Designing a nanobody against ParE

The binder covers a surface of helices and neighbouring strands on ParE, a plasmid stabilization system protein from Verrucomicrobiota. All structures and outcomes here are computed predictions of the interface, not measurements.

Target sequence: MGLSVILTPQAIEDLSGIVRRIATDSPDRARAFGHALLDAALAIDPFPARGRMVPEAGDPAVREVLHGDYRIIYEVHRNPDAVYVLRFWHGARGTPHLPPA

Starting nanobody: QVQLQESGGGLVQAGGSLRLSCAASGSTFGILFMGWYRQAPGKEREQVAGITGDSRTYYADSVKGRFTISRDNDTVYLQMNSLKPEDTAVYYCAALVSDSRLSGGAVAYWGQGTQVTVSS

Computed backbone of the complex, before any changes:
Amino acid sequence: MGLSVILTPQAIEDLSGIVRRIATDSPDRARAFGHALLDAALAIDPFPARGRMVPEAGDPAVREVLHGDYRIIYEVHRNPDAVYVLRFWHGARGTPHLPPA
Amino acid sequence: QVQLQESGGGLVQAGGSLRLSCAASGSTFGILFMGWYRQAPGKEREQVAGITGDSRTYYADSVKGRFTISRDNDTVYLQMNSLKPEDTAVYYCAALVSDSRLSGGAVAYWGQGTQVTVSS
């Protein structure tokens, strides 16, 4: 019984937007990057807590891992244990909007 | 480029079963993830279940033990057992596609939705 990783609708749309933007310049790079971002998100293991806290969230359950210039922002849930991927966010875009999981 | 067509929704009594299907047409190469989401009136769309290209499965707590996602090539299914009135929603299929041949490089596609209504 593995840990559940849930891709929120916002995260799905974020990933789609990122890939579409890159594809205008390089479809092959967009494909490779989309695979890598998705795989990184699905591989998140909240125990031990390896992602760093998101400073602007102010909530220790909200964590991130970095992949290139992108932040994969997620929330850790317990009982049952799950990871909710909230956003894929470019680091240069400033403060992300963090919807409820 | 890619079109998703849901089917199998309908009206069912509590305790009953339904099987949803989602067929992907267009580019069938490079599908990374397919999933089922649902939206009840006045609520946000939530993930119900997901399946990766290598057949790992993921479920929301509210459906664990009752729903089973499965995949056969470019078709994903959701077997819904022990249905409750709380499961009443429009169910949407989503697919993440990463095919370098896709114009515009879109990754996410959504179906039009299929209504599931569970009467008490």

Numbering is sequential along each chain, with no antibody scheme. Substitutions are always in the binder. Each candidate is made from, and compared with, the best design so far, called the template.

1. What does G104D do to a CDR3 glycine that grazes target R20 and A23? It is predicted to impair binding. The model cannot place the candidate reliably, so the cause is unclear, though the loop may need glycine's flexibility.

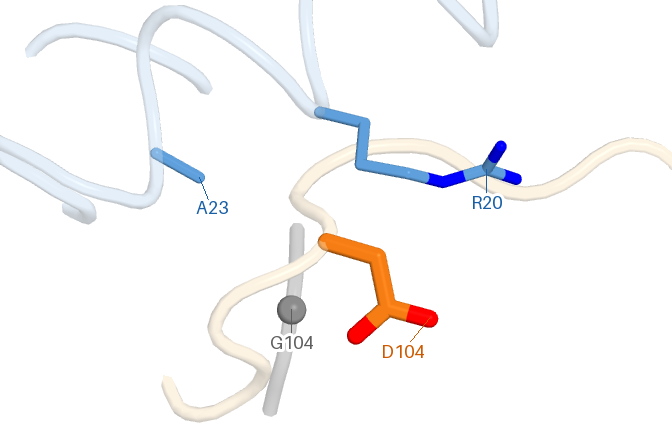
G104D near target R20 and A23, with the old side chain gray, the new orange and target residues blue. Dashes in these pictures mark polar contacts in a single prediction; a bond that most other predictions lack is treated as absent in the text.

2. How does F33L/G104T fare, given that F33 in CDR1 rests on target L7 and G104 skims target R20 and A23? It is a far poorer predicted binder, with no dependable pose. Either the lost ring or the lost glycine could be responsible.

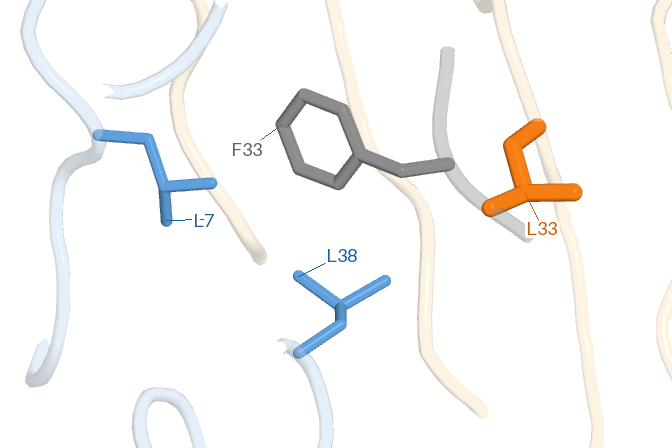
F33L beside target L7 and L38.

3. In CDR1, L32 lies against target H35 and L38, and F33 against target L7. What follows from L32N/F33A? The predicted effect is strongly negative, and no convincing complex emerges. Removing two neighbouring hydrophobic side chains may leave too little to cover the target's leucines.

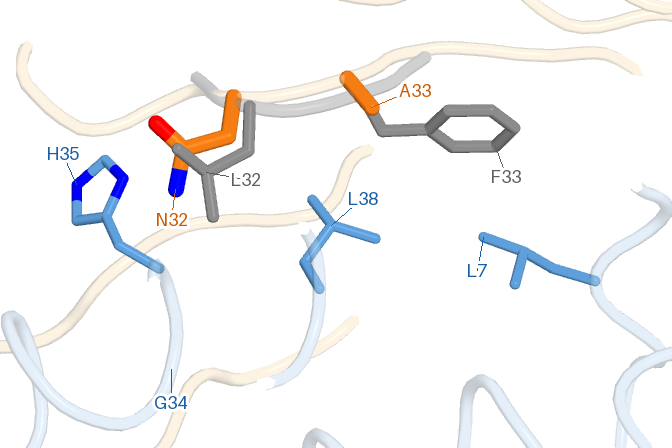
L32N/F33A laid onto the earlier pose, near target L7, H35 and L38.

4. What about L32I/Y58W, which changes the leucine on target H35 and L38 and the CDR2 tyrosine on target V5 and L42? By the model, it is much less likely to bind. Its placement is uncertain, so contacts cannot explain the loss.

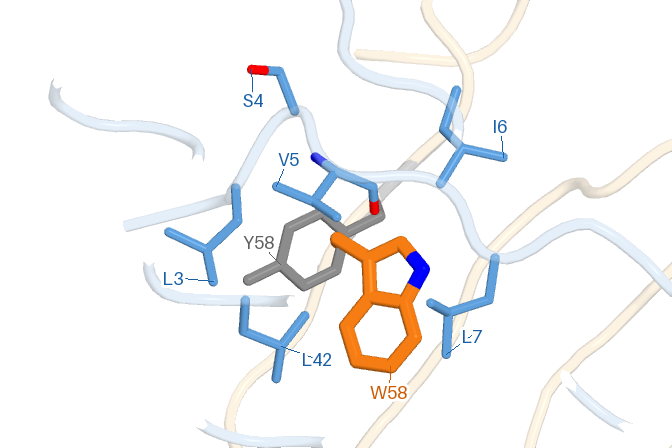
Y58W among target S4, V5, I6 and L42.

5. D99 in CDR3 only brushes target R31. What is the effect of D99N? It is predicted to be very harmful, leaving no trustworthy pose. Asparagine keeps the size but drops the charge, so attraction to the arginine may matter despite the light contact.

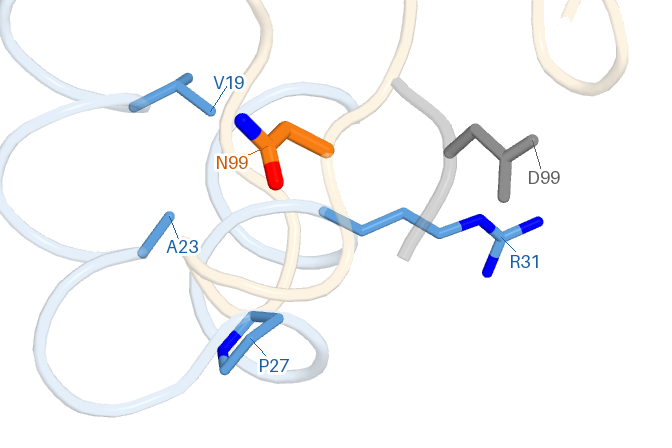
D99N laid onto the earlier pose, near target P27 and R31.

6. How does CDR3 respond to L96K/V107I, where L96 sits on target I12 and L15 and V107 grazes target S16? The candidate is a poorer predicted binder and cannot be placed with confidence. A charge against hydrophobic residues is a plausible cause, though untested alone.

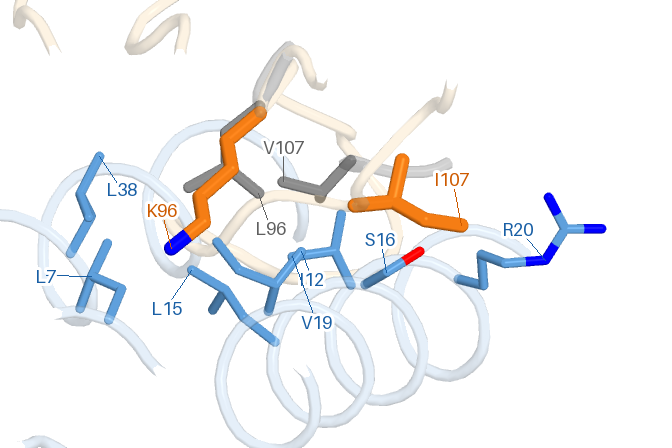
L96K/V107I laid onto the earlier pose, near target I12, L15 and S16.

7. S98 contacts target R31, D99 brushes it, and the A108 backbone hydrogen-bonds to target S16. What comes of S98D/D99E/A108I in CDR3? It is predicted to impair binding severely. With no reliable pose, the three effects cannot be separated, but extra negative charge near the arginine does not guarantee a gain.

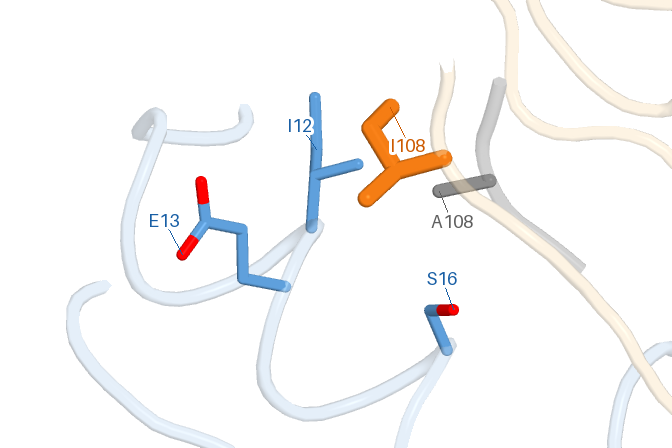
A108I near target I12, E13 and S16.

8. What does F33V alone do, replacing the ring on target L7? The predicted effect is large and negative, and the pose becomes uncertain. Every smaller residue tried here accompanies a large loss, suggesting that phenylalanine's reach and broad face are needed.

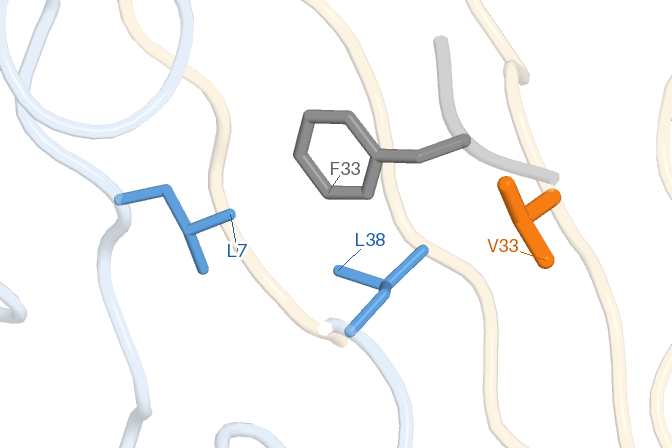
F33V beside target L7 and L38.

9. V107 makes only glancing contact with target S16. How does V107W compare? It is predicted to improve binding and becomes the template. Tryptophan lies against target S16, V19, R31, G34 and H35, and its backbone hydrogen-bonds to S16. The large ring probably fills space that valine leaves open.

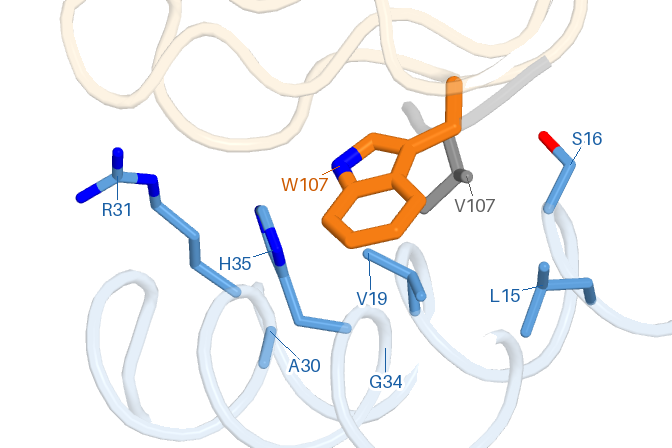
V107W among target S16, V19, R31, G34 and H35.

10. Y58 covers target S4, V5 and L42, while S98 skims target R31 and G104 skims target R20 and A23. What does Y58H/S98A/G104N bring? It is a much poorer predicted binder. H58 instead meets target I6, A82 and Y84, hydrogen-bonding to the last; A98 grazes target H35, and N104 finds no stable partner. Binder Y59 loses its backbone bond to target S4, so CDR2 may have slipped from a more favorable position.

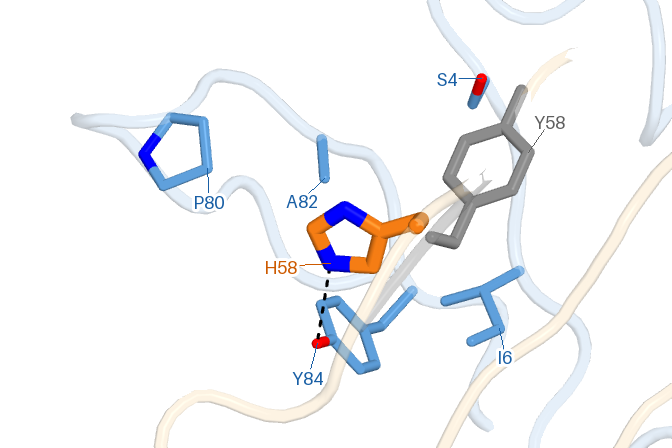
Y58H near target I6, A82 and Y84, with the old binder laid onto the new pose.

11. What happens with L32W/Y59F/L96F? L32 touches target H35 and L38, the Y59 backbone bonds to target S4, and L96 contacts target I12, L15 and L38. The model finds binding far less likely. W32 reaches target R31, G34 and H35, F96 moves to target L15, S16 and V19, and F59 loses the bond. Binder W107 loses its hold on target S16's hydrogen bond, V19 and R31, perhaps because the new rings compete for its space.

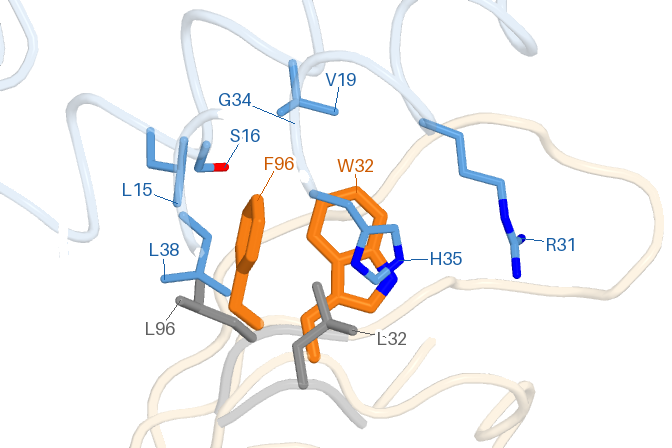
L32W and L96F near target L15, V19, R31 and H35.

12. How does Y58W/S98T perform, with Y58 on target S4, V5 and L42 and S98 just reaching target R31? It is predicted to be harmful. W58 contacts target V5, L7 and L42 and bonds to the V5 backbone, while T98 still only skims R31. Losses in CDR3 may outweigh this: binder L96 leaves target I12, and W107 loses target R31 and its bond to S16.

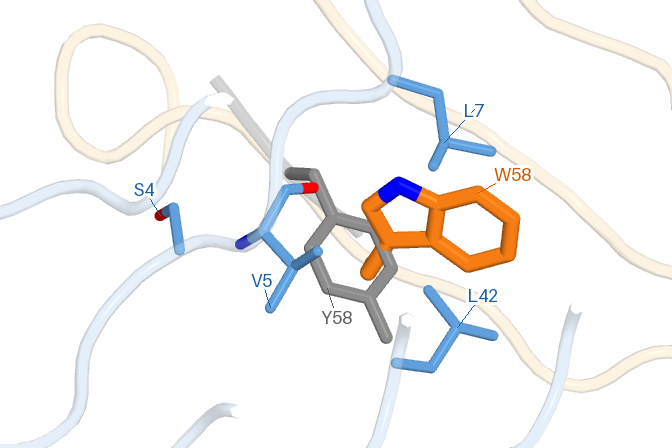
Y58W beside target V5, L7 and L42.

13. R56 in CDR2 brushes target L42, L96 rests on target I12, L15 and L38, and the A108 backbone bonds to target S16. What does R56W/L96G/A108Q yield? The predicted effect is strongly negative, with no credible placement. Glycine probably leaves the hydrophobic patch uncovered, although the other substitutions may contribute.

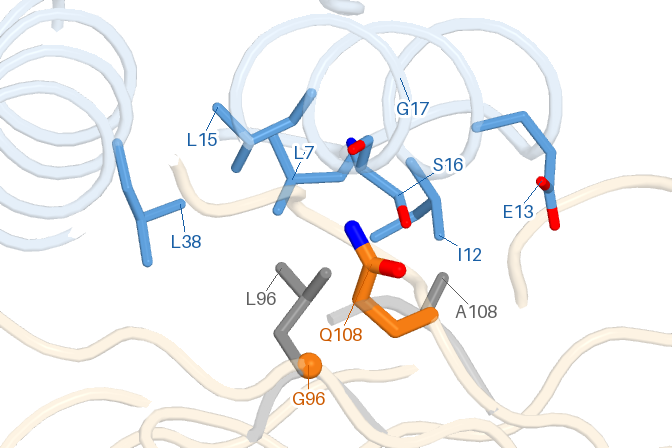
L96G/A108Q laid onto the earlier pose, near target I12, L15, S16 and L38.

14. Y59 has its backbone bond to target S4, G105 has no lasting contact, and W107 spans target S16, V19, R31, G34 and H35. What results from Y59H/G105A/W107V? This better predicted binder becomes the template. The pose shifts: A105 settles against target A30 and R31, H59 has no stable partner, and the restored V107 touches the target lightly. Binder Q47 gains target T8 and Y84. The new fit may make up for the lost tryptophan, but no single substitution can be credited.

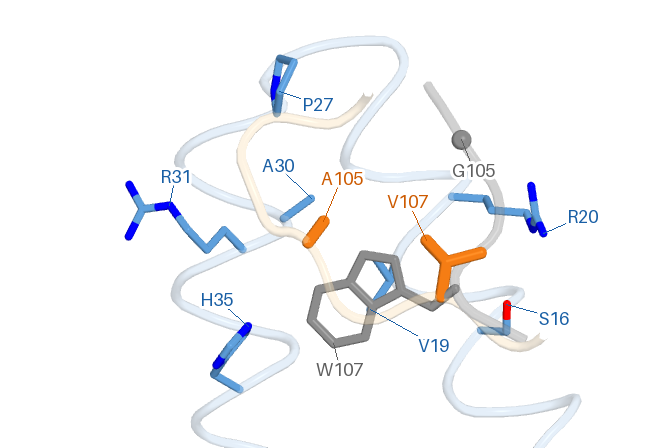
G105A and W107V near target V19, R20, A30 and R31.

15. L32 lies on target H35 and L38, while Y58 now contacts target V5 and I6 and bonds to the backbone of target L7. What does L32Q/Y58Q do? The pair is predicted to be helpful and is carried forward. Q32 keeps H35, and Q58 lies along target L3, S4 and V5, hydrogen-bonding to the L3 backbone. Binder T52 gains target L3, and D61 bonds to target H77. A flexible amide may suit the exposed backbone, though neither glutamine is tested alone.

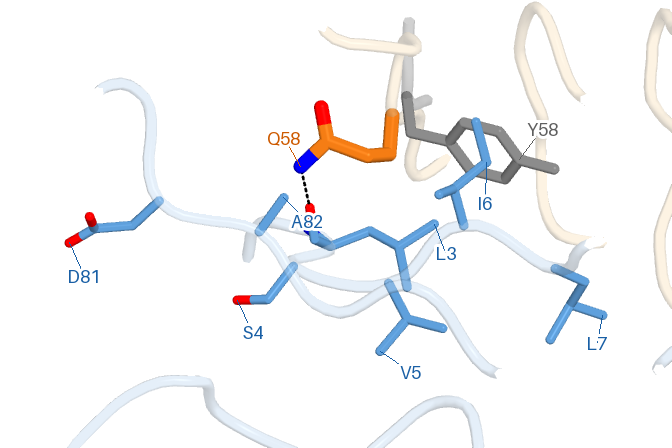
Y58Q alongside target L3, S4 and V5.

16. T52 in CDR2 touches target L3 and L42, and S98 hydrogen-bonds to target H35. How does T52R/S98E fare? The model rates it less likely to bind. E98 keeps that bond and adds a salt bridge to target R31, but R52 and Q58 both lose target L3, and the G104 backbone loses its bond to H35. These losses apparently outweigh the new charge pair.

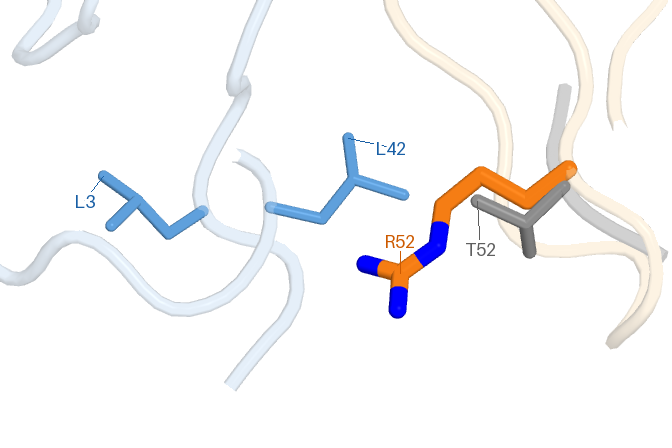
T52R near target L3 and L42.

17. What of L102V, at a CDR3 position that skims target A23 and P27? It is predicted to be harmless, with no clear gain, so the template stays. Valine makes the same light contacts, suggesting a peripheral position, although the binder's A108 bond to target R20 and D61 contact with target Y84 disappear.

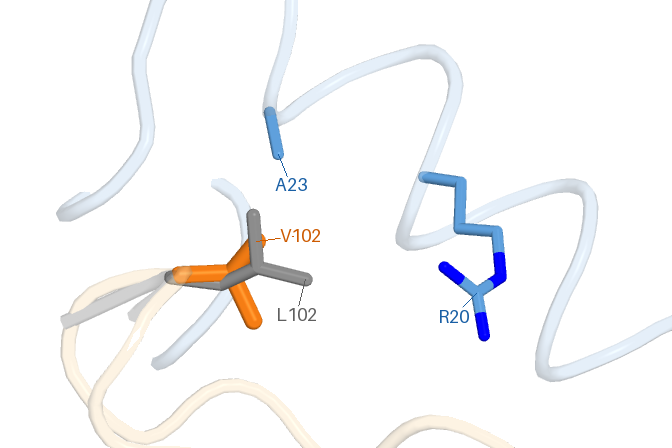
L102V near target R20 and A23.

18. Q58 lies along target L3, S4 and V5, bonding to the L3 backbone, and A106 in CDR3 grazes target V19 and H35. What follows from Q58D/A106W? It is predicted to impair binding greatly. W106 reaches target L15, V19, G34, H35 and L38, but D58 retains only target V5, and binder T52 loses target L3 and L42. The shorter acid, the bulky ring or both may unseat CDR2.

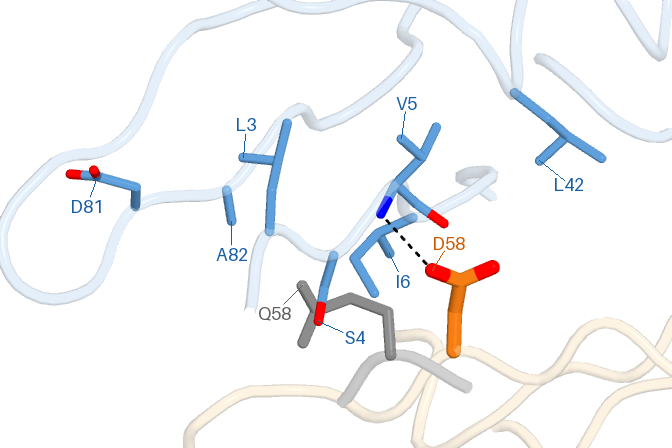
Q58D near target L3, S4 and V5.

19. S103 in CDR3 touches target P27, and its backbone bonds to target R31; the A108 backbone bonds to target S16 and R20. What does S103R/A108S change? Predicted binding is about the same, and the template stays. S108 adds hydrogen bonds to target E13 and S16. R103 forms a salt bridge with target D28 but sits near the positive R31, so repulsion and the cost of shedding water may cancel the gains.

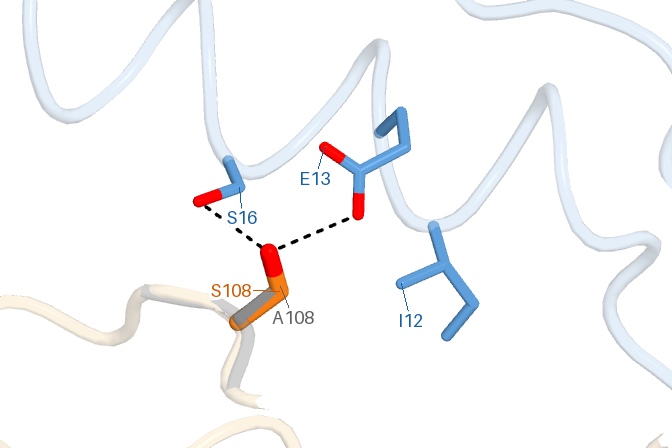
A108S near target E13 and S16.

The best design is candidate 15, which differs from the start by L32Q/Y58Q/Y59H/G105A. It is a far better predicted binder, with a confidently modelled interface.

Final sequence: QVQLQESGGGLVQAGGSLRLSCAASGSTFGIQFMGWYRQAPGKEREQVAGITGDSRTQHADSVKGRFTISRDNDTVYLQMNSLKPEDTAVYYCAALVSDSRLSGAAVAYWGQGTQVTVSS

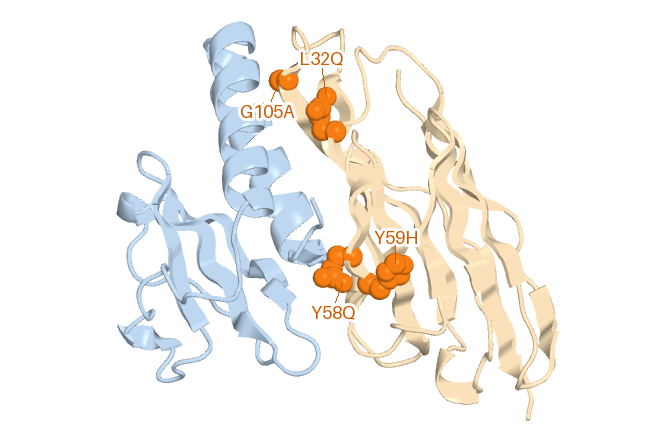
The final complex, with the target pale blue, the binder pale orange and side chains that differ from the start as orange spheres.

The predictions favor a hydrophobic core, with binder F33 on target L7 and I12, and L96 on target I12, L15 and L38. Framework residues Y37, R45, Q47 and W110 cover the target from I6 to E13. Around these, the favored design is polar: Q58 bonds to the backbone of target L3, D61 bonds to target H77 and Y84, and Q32 and S98 meet target H35. In CDR3, small residues at 103 to 105 and 108 appear to let the backbone bond to target S16, R20, R31 and H35, while position 102 tolerates valine.

The predictions argue most directly against shrinking F33, neutralizing D99 or putting aspartate at G104. Replacing L96 also fares poorly, though only in combinations. Tryptophan helps at 107 in the earlier pose, but every candidate that adds one elsewhere falls behind. New salt bridges bring no net predicted gain when they come with lost contacts or a like charge nearby.